Shaping a minibinder against a Ferroplasma HxlR-type protein

A methionine projects from one helix of the target, an HTH hxlR-type domain-containing protein from Ferroplasma, and the starting binder gathers nonpolar side chains around it. That binder has 64 residues in three helices. All structures and binding outcomes here are computational estimates, and none has been measured.

Target sequence: MELSKILSQKHAISVLLFLSERGSVKQNELLEVIPSNLTIEKLSNSLKEAGLINITHQMMGRKIFIYSLSERGHVVALKLKEMLEAAEGIYSEKNIQEVPLNHDSQFRNLSIHGSLNALDDHIAINEINWDRSGNDRVVFVYVKLNGNNIIRLWCEVDNTYECVHTQYAWSLPDVQAMVQHQVLKVNIRKIN

Starting binder: GEEELDLMFEIALAFYRLSQQAGSGAEKQAYAQASVDVHALMRAQFSDEQYNAGLRRARRRHRR

Computed backbone of the complex, before any changes:
């Protein structure tokens, strides 16, 4: 069972954070974060099977379901909250003005090598004809955090934070989302 | 600890998966940024040796 697959379900993080704030809730209270009872049932069973929530019941004329975080669910929810709060601080310190927008010809020999993976600590870039002799290479641009929690991109081949390879990385839509701390805040808060 | 690091790797991957399934470019970029930020926090909190061991464990968990 893979926790990342469980947490990547739509509304899963929002439900865990909601339960962390509210404690035990009835199903109708979960409608505040999830738009339908069918979606609640499917997601809550998945979270229960993952060991993140408890579902209990009681009789009050009819069967009423009660939802709460398990002990493991509390640990996961707390870490999620810590990471989201820390990301706000790191993101707000980023200098957006360092991202160039008008260098298409500068980047014509560059492309992403493979795909972006959340577990990688780098962006791999194909650079064709890098030596002007028809040779290609893969250039690694590493994600670095300085002592002030500012994210910087380090180019291994140029030994610098500012070169064509780091500029290319910042120009990518998936990487450029990292410069929009407010967009991250808005989207995560809307889920909550 | 090792358990905390493994949890952080799972959360980072969750944000990455959310970015791949996001319906808008802004939402996609926000989740991608969240994933990168978690990796930055892991590297700030753990040694390179711990981080690389955690990465190997995460790759084994998700190899299929």
């Amino acid at each position: 069972m893979e926790l990342s697959k469980i947490l990547s379900q739509k509304h899963a993080i929002s439900v865990l954070l909601f339960l962390s704030e509210r404690g035990s809730v009835k199903q109708n209270e979960l409608l505040e974060v999830i738009p339908s009872n069918l979606t609640i049932e499917k997601l809550s069973n998945s979270l229960k099977e993952a060991g993140l929530i408890n579902i209990t019941h009681q009789m009050m004329g009819r069967k009423i379901f009660i939802y709460s975080l398990s002990e493991r669910g509390h640990v996961v929810a707390l870490k999620l909250k810590e990471m989201l709060e820390a990301a706000e601080g790191i993101y707000s310190e980023k200098n957006i003005q360092e991202v160039p927008l008008n260098h298409d010809s500068q980047f014509r020999n560059l492309s992403i090598h493979g795909s972006l993976n959340a577990l990688d600590d780098h962006i791999a870039i194909n650079e064709i004809n890098w030596d002007r002799s028809g040779n290609d290479r893969v250039v690694f641009v590493y994600v670095k955090l300085n002592g002030n929690n500012i994210i910087r991109l380090w180019c291994e081949v140029d030994n610098t934070y500012e070169c064509v390879h780091t500029q290319y990385a910042w120009s990518l839509p998936d990487v450029q989302a990292m410069v929009q701390h407010q967009v991250l805040k808005v989207n995560i808060r809307k889920i909550n | 600890g090792e358990e905390e690091l493994d949890l952080m790797f799972e959360i980072a991957l969750a944000f990455y998966r959310l970015s791949q399934q996001a319906g808008s470019g802004a939402e996609k970029q926000a989740y991608a940024q969240a994933s990168v930020d978690v990796h930055a926090l892991m590297r700030a909190q753990f040694s390179d040796e711990q981080y690389n061991a955690g990465l190997r464990r995460a790759r084994r968990r998700h190899r299929r």

Round 1 makes A26E and R43K in binder helix 2, where neither original residue keeps hold of the target. Swap these in and the binder is predicted to bind much like the starting design, which remains the running best. The pose shifts, but neither new side chain finds a lasting partner.

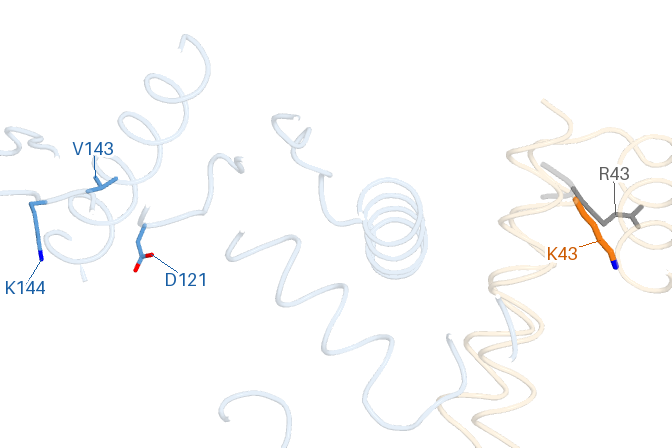
R43K near target D121, V143 and K144, with the old side chain gray, the new one orange and target residues blue. In every panel, a dashed line is a polar contact in that particular model; the text counts only contacts that most of the models share.

Round 2 pairs R43I with L55R in helix 3, again replacing residues without stable contacts. Adding them should make binding little different, and they are not kept. The binder docks differently, with its I43 against target V183, L184 and N187, but the new placement brings no advantage.

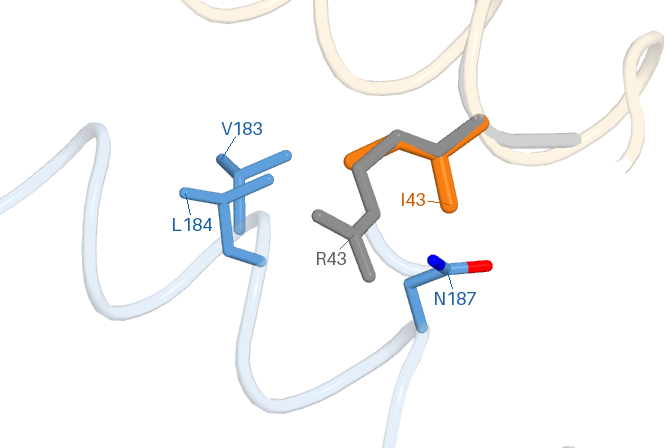
R43I with target V183, L184 and N187, the old binder overlaid on the new pose.

Round 3 tries A14Q in helix 1, where alanine rests against target S4 and L7. Predicted binding is far worse than that of the running best, so alanine stays. The variant cannot be placed reliably on the target. Probably a space suited to a methyl group cannot take a longer, polar side chain.

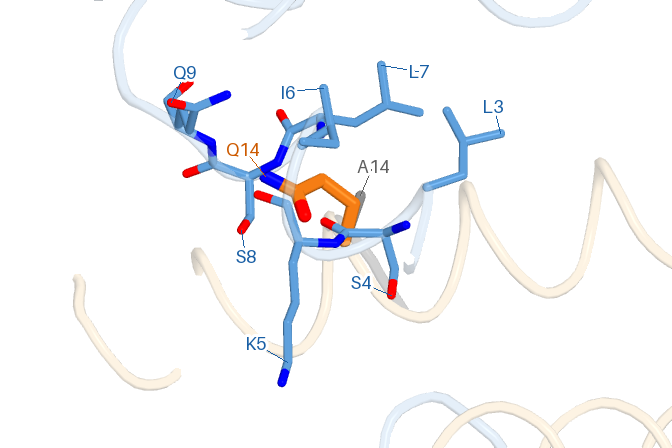
A14Q overlaid on the earlier pose, beside target residues L3 through Q9.

Round 4 combines E4R and Y31K. Binder E4, in helix 1, forms a salt bridge with target K79, while binder Y31, in helix 2, has no regular partner. Where these substitutions are made, modelled affinity falls sharply, and both are dropped. No dependable pose emerges. Putting a positive charge opposite lysine is a plausible cause, though Y31K may contribute.

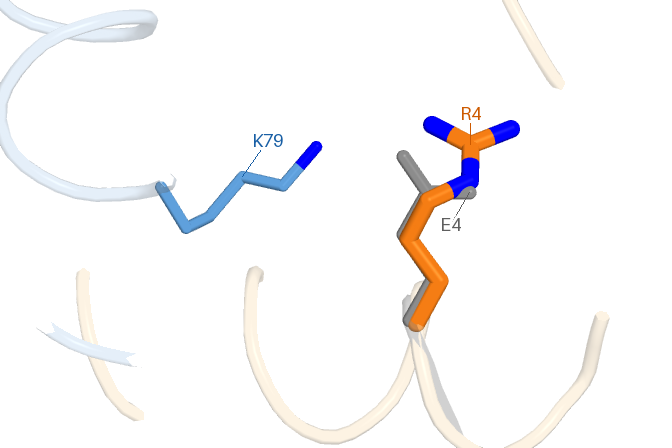
E4R overlaid on the earlier pose, beside target K79.

Round 5 concerns Q20R in helix 1 and S35Y in helix 2, where neither old residue consistently meets the target. Predicted binding improves greatly, and the variant becomes the running best. In a shifted pose, binder R20 lies against target Y142, while binder Y35 contacts target H122 and F140 and hydrogen-bonds to the histidine. Binder Y16 also reaches target F140, binder Q29 meets target R137, and binder R17 hydrogen-bonds to target S4. Engaging the aromatic surface around the target's strands likely helps, but neither substitution can be credited alone.

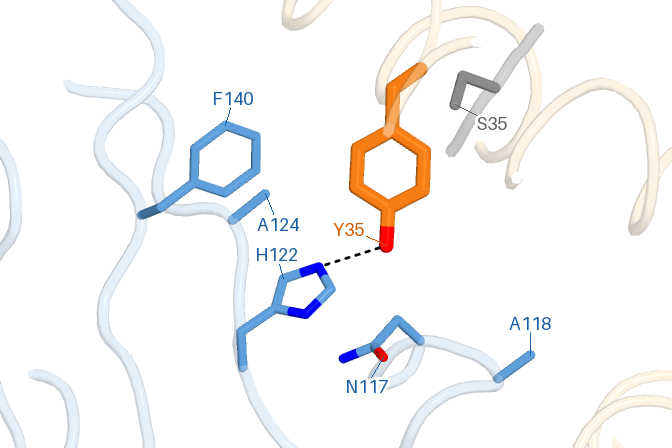
S35Y with target N117, A118, H122, A124 and F140.

Round 6 introduces F9E and Q33R. Binder F9, in helix 1, has no lasting contact, and binder Q33, in helix 2, hydrogen-bonds to target Y91. There is reason to expect stronger binding, and both are carried forward. Binder R33 lies along target Y91 and hydrogen-bonds to target N126, whereas binder E9 only grazes target A118. Arginine's reach may be the benefit, though the pair is not separated. Binder L13 and H62 meanwhile lose interactions with target S4 and E2, respectively.

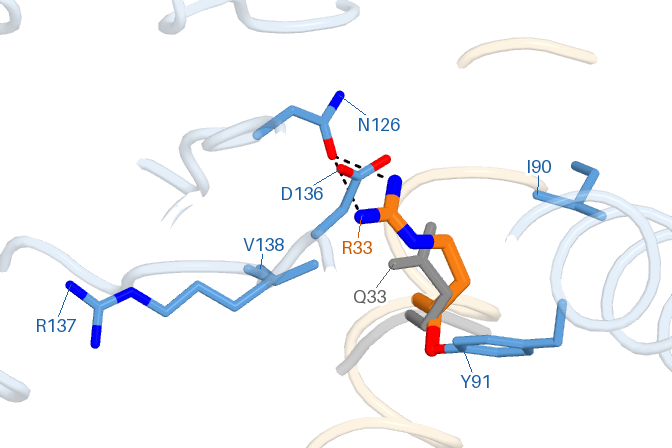
Q33R among target I90, Y91, N126 and D136 through V138.

Round 7 makes R17Y in helix 1. The arginine hydrogen-bonds to target S4 and touches target S8 and the similarly charged K5. Swap in tyrosine and the design is expected to be a stronger binder, making it the running best. The ring covers the same residues and adds target L119. Relief of charge repulsion, together with broader packing, probably explains the gain. Elsewhere, binder L55 meets target L116, and binder R20 loses a salt bridge to target E156.

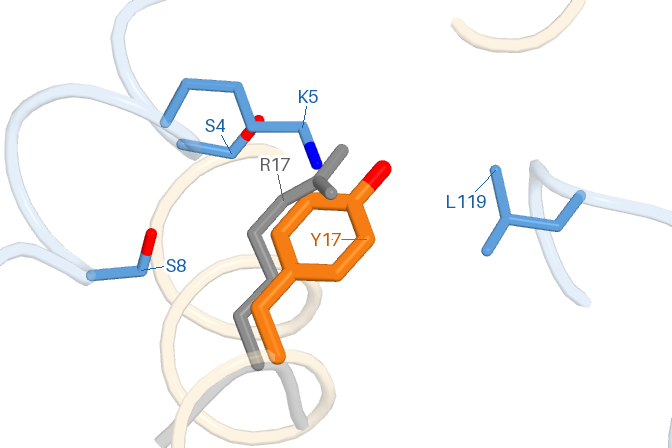
R17Y with target S4, K5, S8 and L119.

Round 8 tests M8D and K28Y. Binder M8, in helix 1, leans on target K79 and M83, and binder K28, in helix 2, forms a salt bridge with target E156. Adding the pair should make binding much weaker, so it is discarded. Binder D8 forms a salt bridge with target K79 and still touches M83, but binder E4 loses its packing against that lysine. Binder Y28 meets target F140 and hydrogen-bonds to E156. The cost may come from placing a charge beside the target's methionine, giving up the ion pair with target E156, or both.

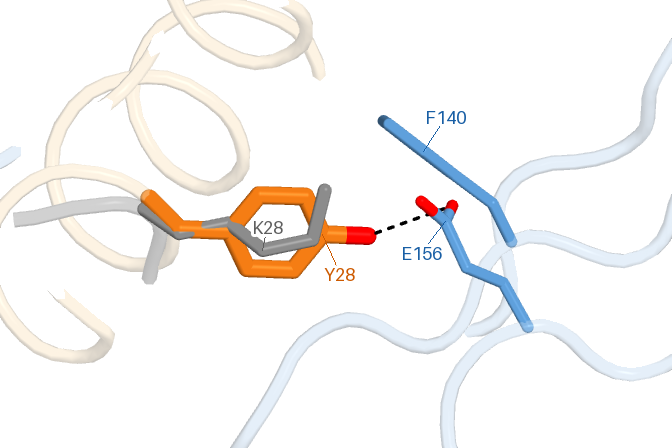
K28Y with target F140 and E156.

Round 9 turns to V38S in helix 2, where valine sits against target M83. Predicted binding is better than that of the running best, and serine is adopted. It only brushes the methionine, while binder F15 gains contact with target L80 and binder E4 no longer lies close to the like charge of target E82. A smaller side chain may let the neighboring helix settle more comfortably.

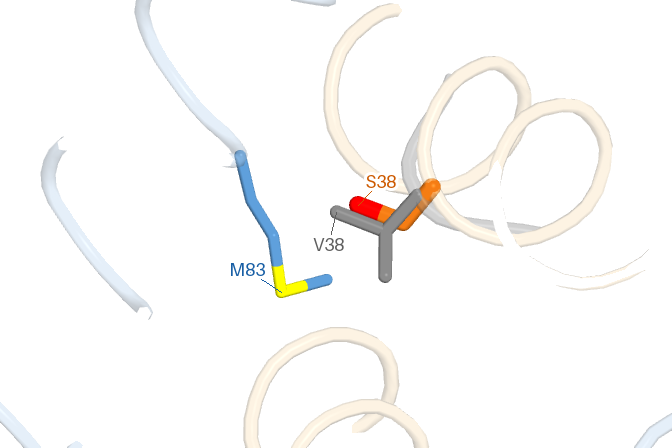
V38S beside target M83.

Round 10 combines Q29R and Y51L. Binder Q29, in helix 2, contacts target R137 and hydrogen-bonds to the backbone of target V138, while binder Y51, in helix 3, skims target L116. With these substitutions, computed affinity is roughly preserved, and the running best stands. Neither new residue holds a contact. Added packing of binder Y35 on target A124 and binder H62 on target A118 may compensate.

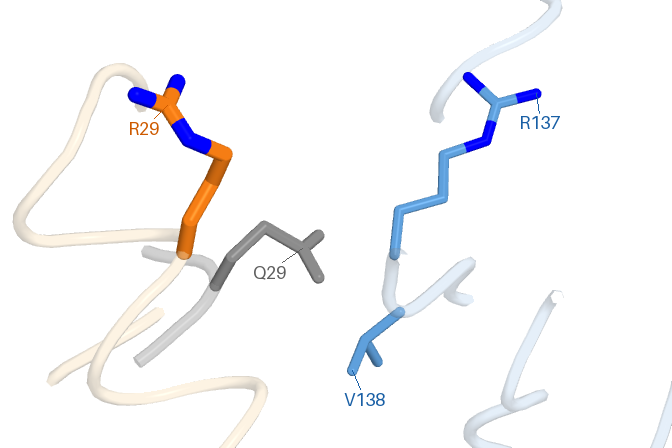
Q29R with target R137 and V138.

Round 11 examines R43K with R60A. Binder R43 now lightly touches the target loop from G114 to L116, and binder R60, in helix 3, has no steady partner. Predicted binding holds, and neither is kept. The lysine grazes target H113 and G114 and the alanine stays unengaged, suggesting that both positions are peripheral.

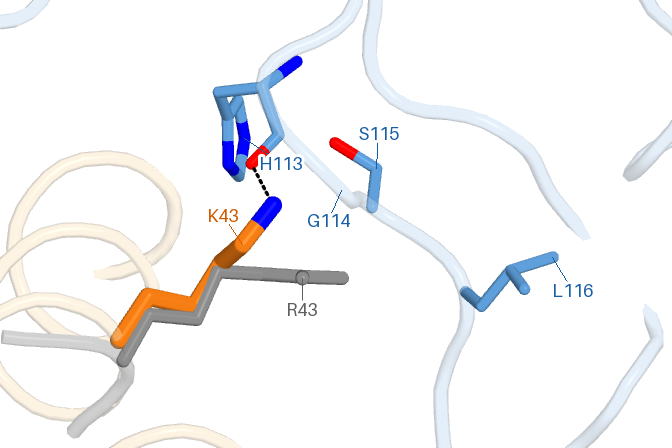
R43K beside target residues H113 through L116.

Round 12 makes A14V and K28R, changing the alanine against target S4 and L7 and the lysine paired with target E156. There is reason to expect weaker binding, and the pair is set aside. Valine keeps alanine's partners, but binder F15 loses target I13. Binder R28 scarcely reaches target E156, although binder R20 now pairs with it and binder R43 pairs with target E98. Crowding at binder position 14 would fit the A14Q result, but K28R could share responsibility.

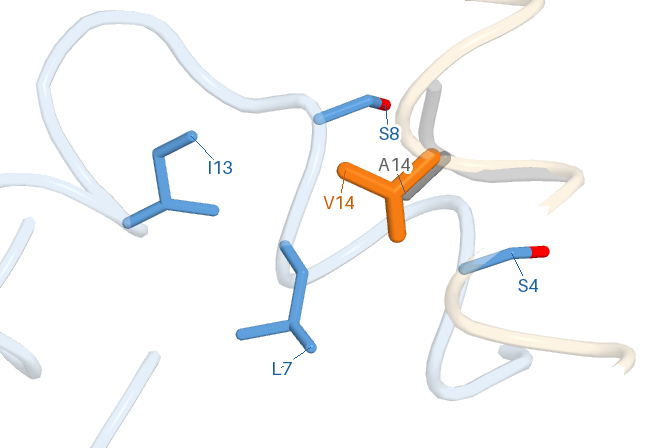
A14V with target S4, L7, S8 and I13.

Round 13 tries E9Y, replacing the glutamate that just reaches target A118. Swap it in and the binder is predicted to perform like the running best, so glutamate stays. Tyrosine finds no persistent contact, suggesting that this position contributes little directly.

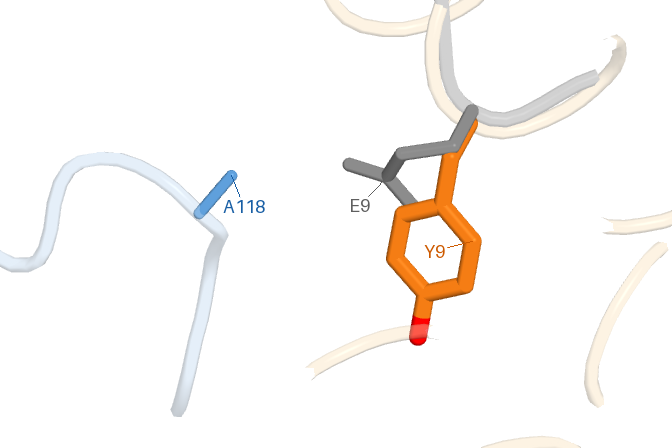
E9Y near target A118.

Round 14 pairs L41M with R59Q. Binder L41, in helix 2, contacts target M83 and A86, while binder R59, in helix 3, touches target A118 and forms a salt bridge with D120. Adding these should leave binding about the same, and they are not retained. Methionine keeps leucine's partners. Glutamine still meets target A118 and hydrogen-bonds to the backbone of target N117, perhaps offsetting the lost salt bridge.

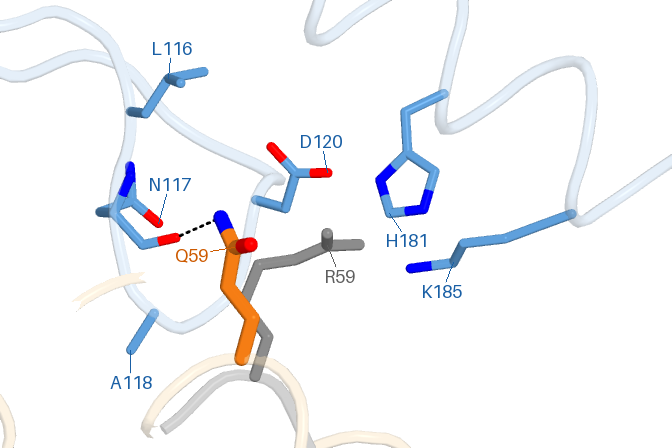
R59Q near target L116, N117, A118 and D120.

Round 15 makes E10D in helix 1. The glutamate rests against target L3 and S4 and hydrogen-bonds to that serine's backbone and side chain, close to the negative charge of target E2. Predicted binding is about equal to that of the running best, which is unchanged. The shorter aspartate keeps only target L3. A new hydrogen bond from binder H62 to target S4, and less repulsion, may balance the loss.

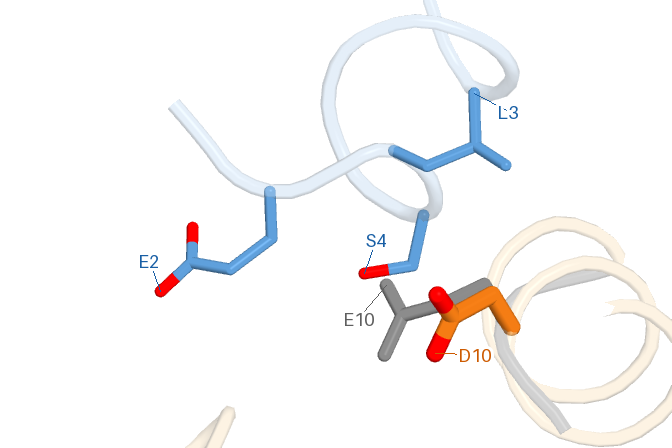
E10D with target E2, L3 and S4.

Round 16 introduces A34F in helix 2, where alanine makes glancing contact with target A87. With this substitution, modelled affinity is essentially preserved, and alanine is retained. The ring reaches target L84 while binder F15 loses target L80, so one nonpolar contact seems to be traded for another.

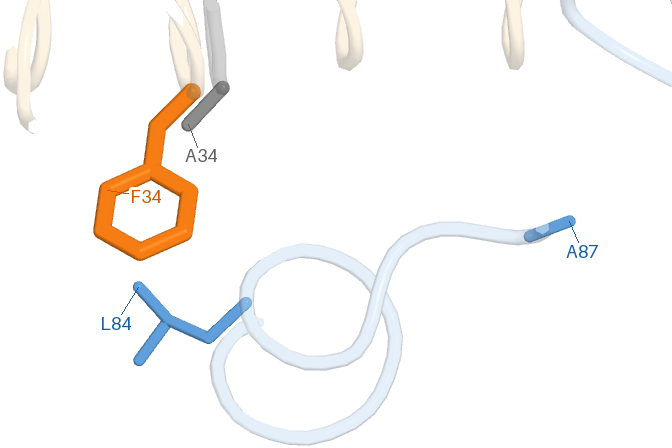
A34F with target L84 and A87.

The overall best design carries F9E, R17Y, Q20R, Q33R, S35Y and V38S. It is predicted to bind far better than the start, with a confidently modelled interface.

Final binder: GEEELDLMEEIALAFYYLSRQAGSGAEKQAYARAYVDSHALMRAQFSDEQYNAGLRRARRRHRR

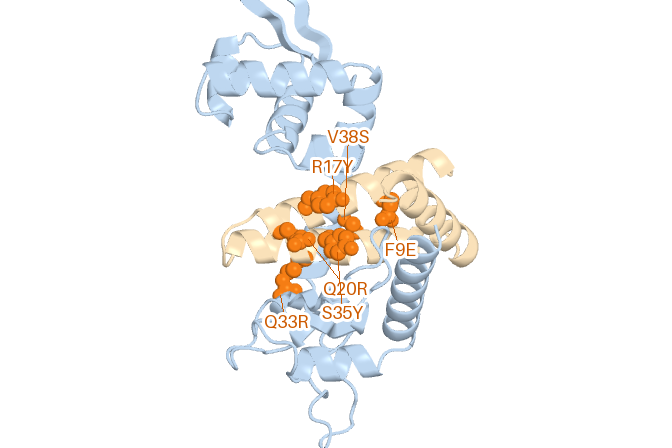
The final complex, with the target pale blue, the binder pale orange and side chains that differ from the start as orange spheres.

The predictions favor a binder that covers the target's helical patch around L80, M83 and L84 with nonpolar side chains, here binder M8, I11, F15 and L41, with an acidic E4 facing target K79. They also favor reaching the target's aromatic H122, F140 and Y142 through binder Y16, Y35 and R20. Tyrosine suits binder position 17 better than arginine, and serine suits position 38 better than valine. Binder K28 supplies a positive partner for target E156, and a long polar side chain at binder position 33 belongs to a favored pair, though neither is tested alone.

The predictions argue for keeping binder position 14 as small as alanine. With less certainty, because the substitutions come in pairs, they argue against a positive charge facing target K79 or an acid against target M83. Binder positions 9, 43 and 60 appear tolerant, and an added contact offers little when it displaces an existing one.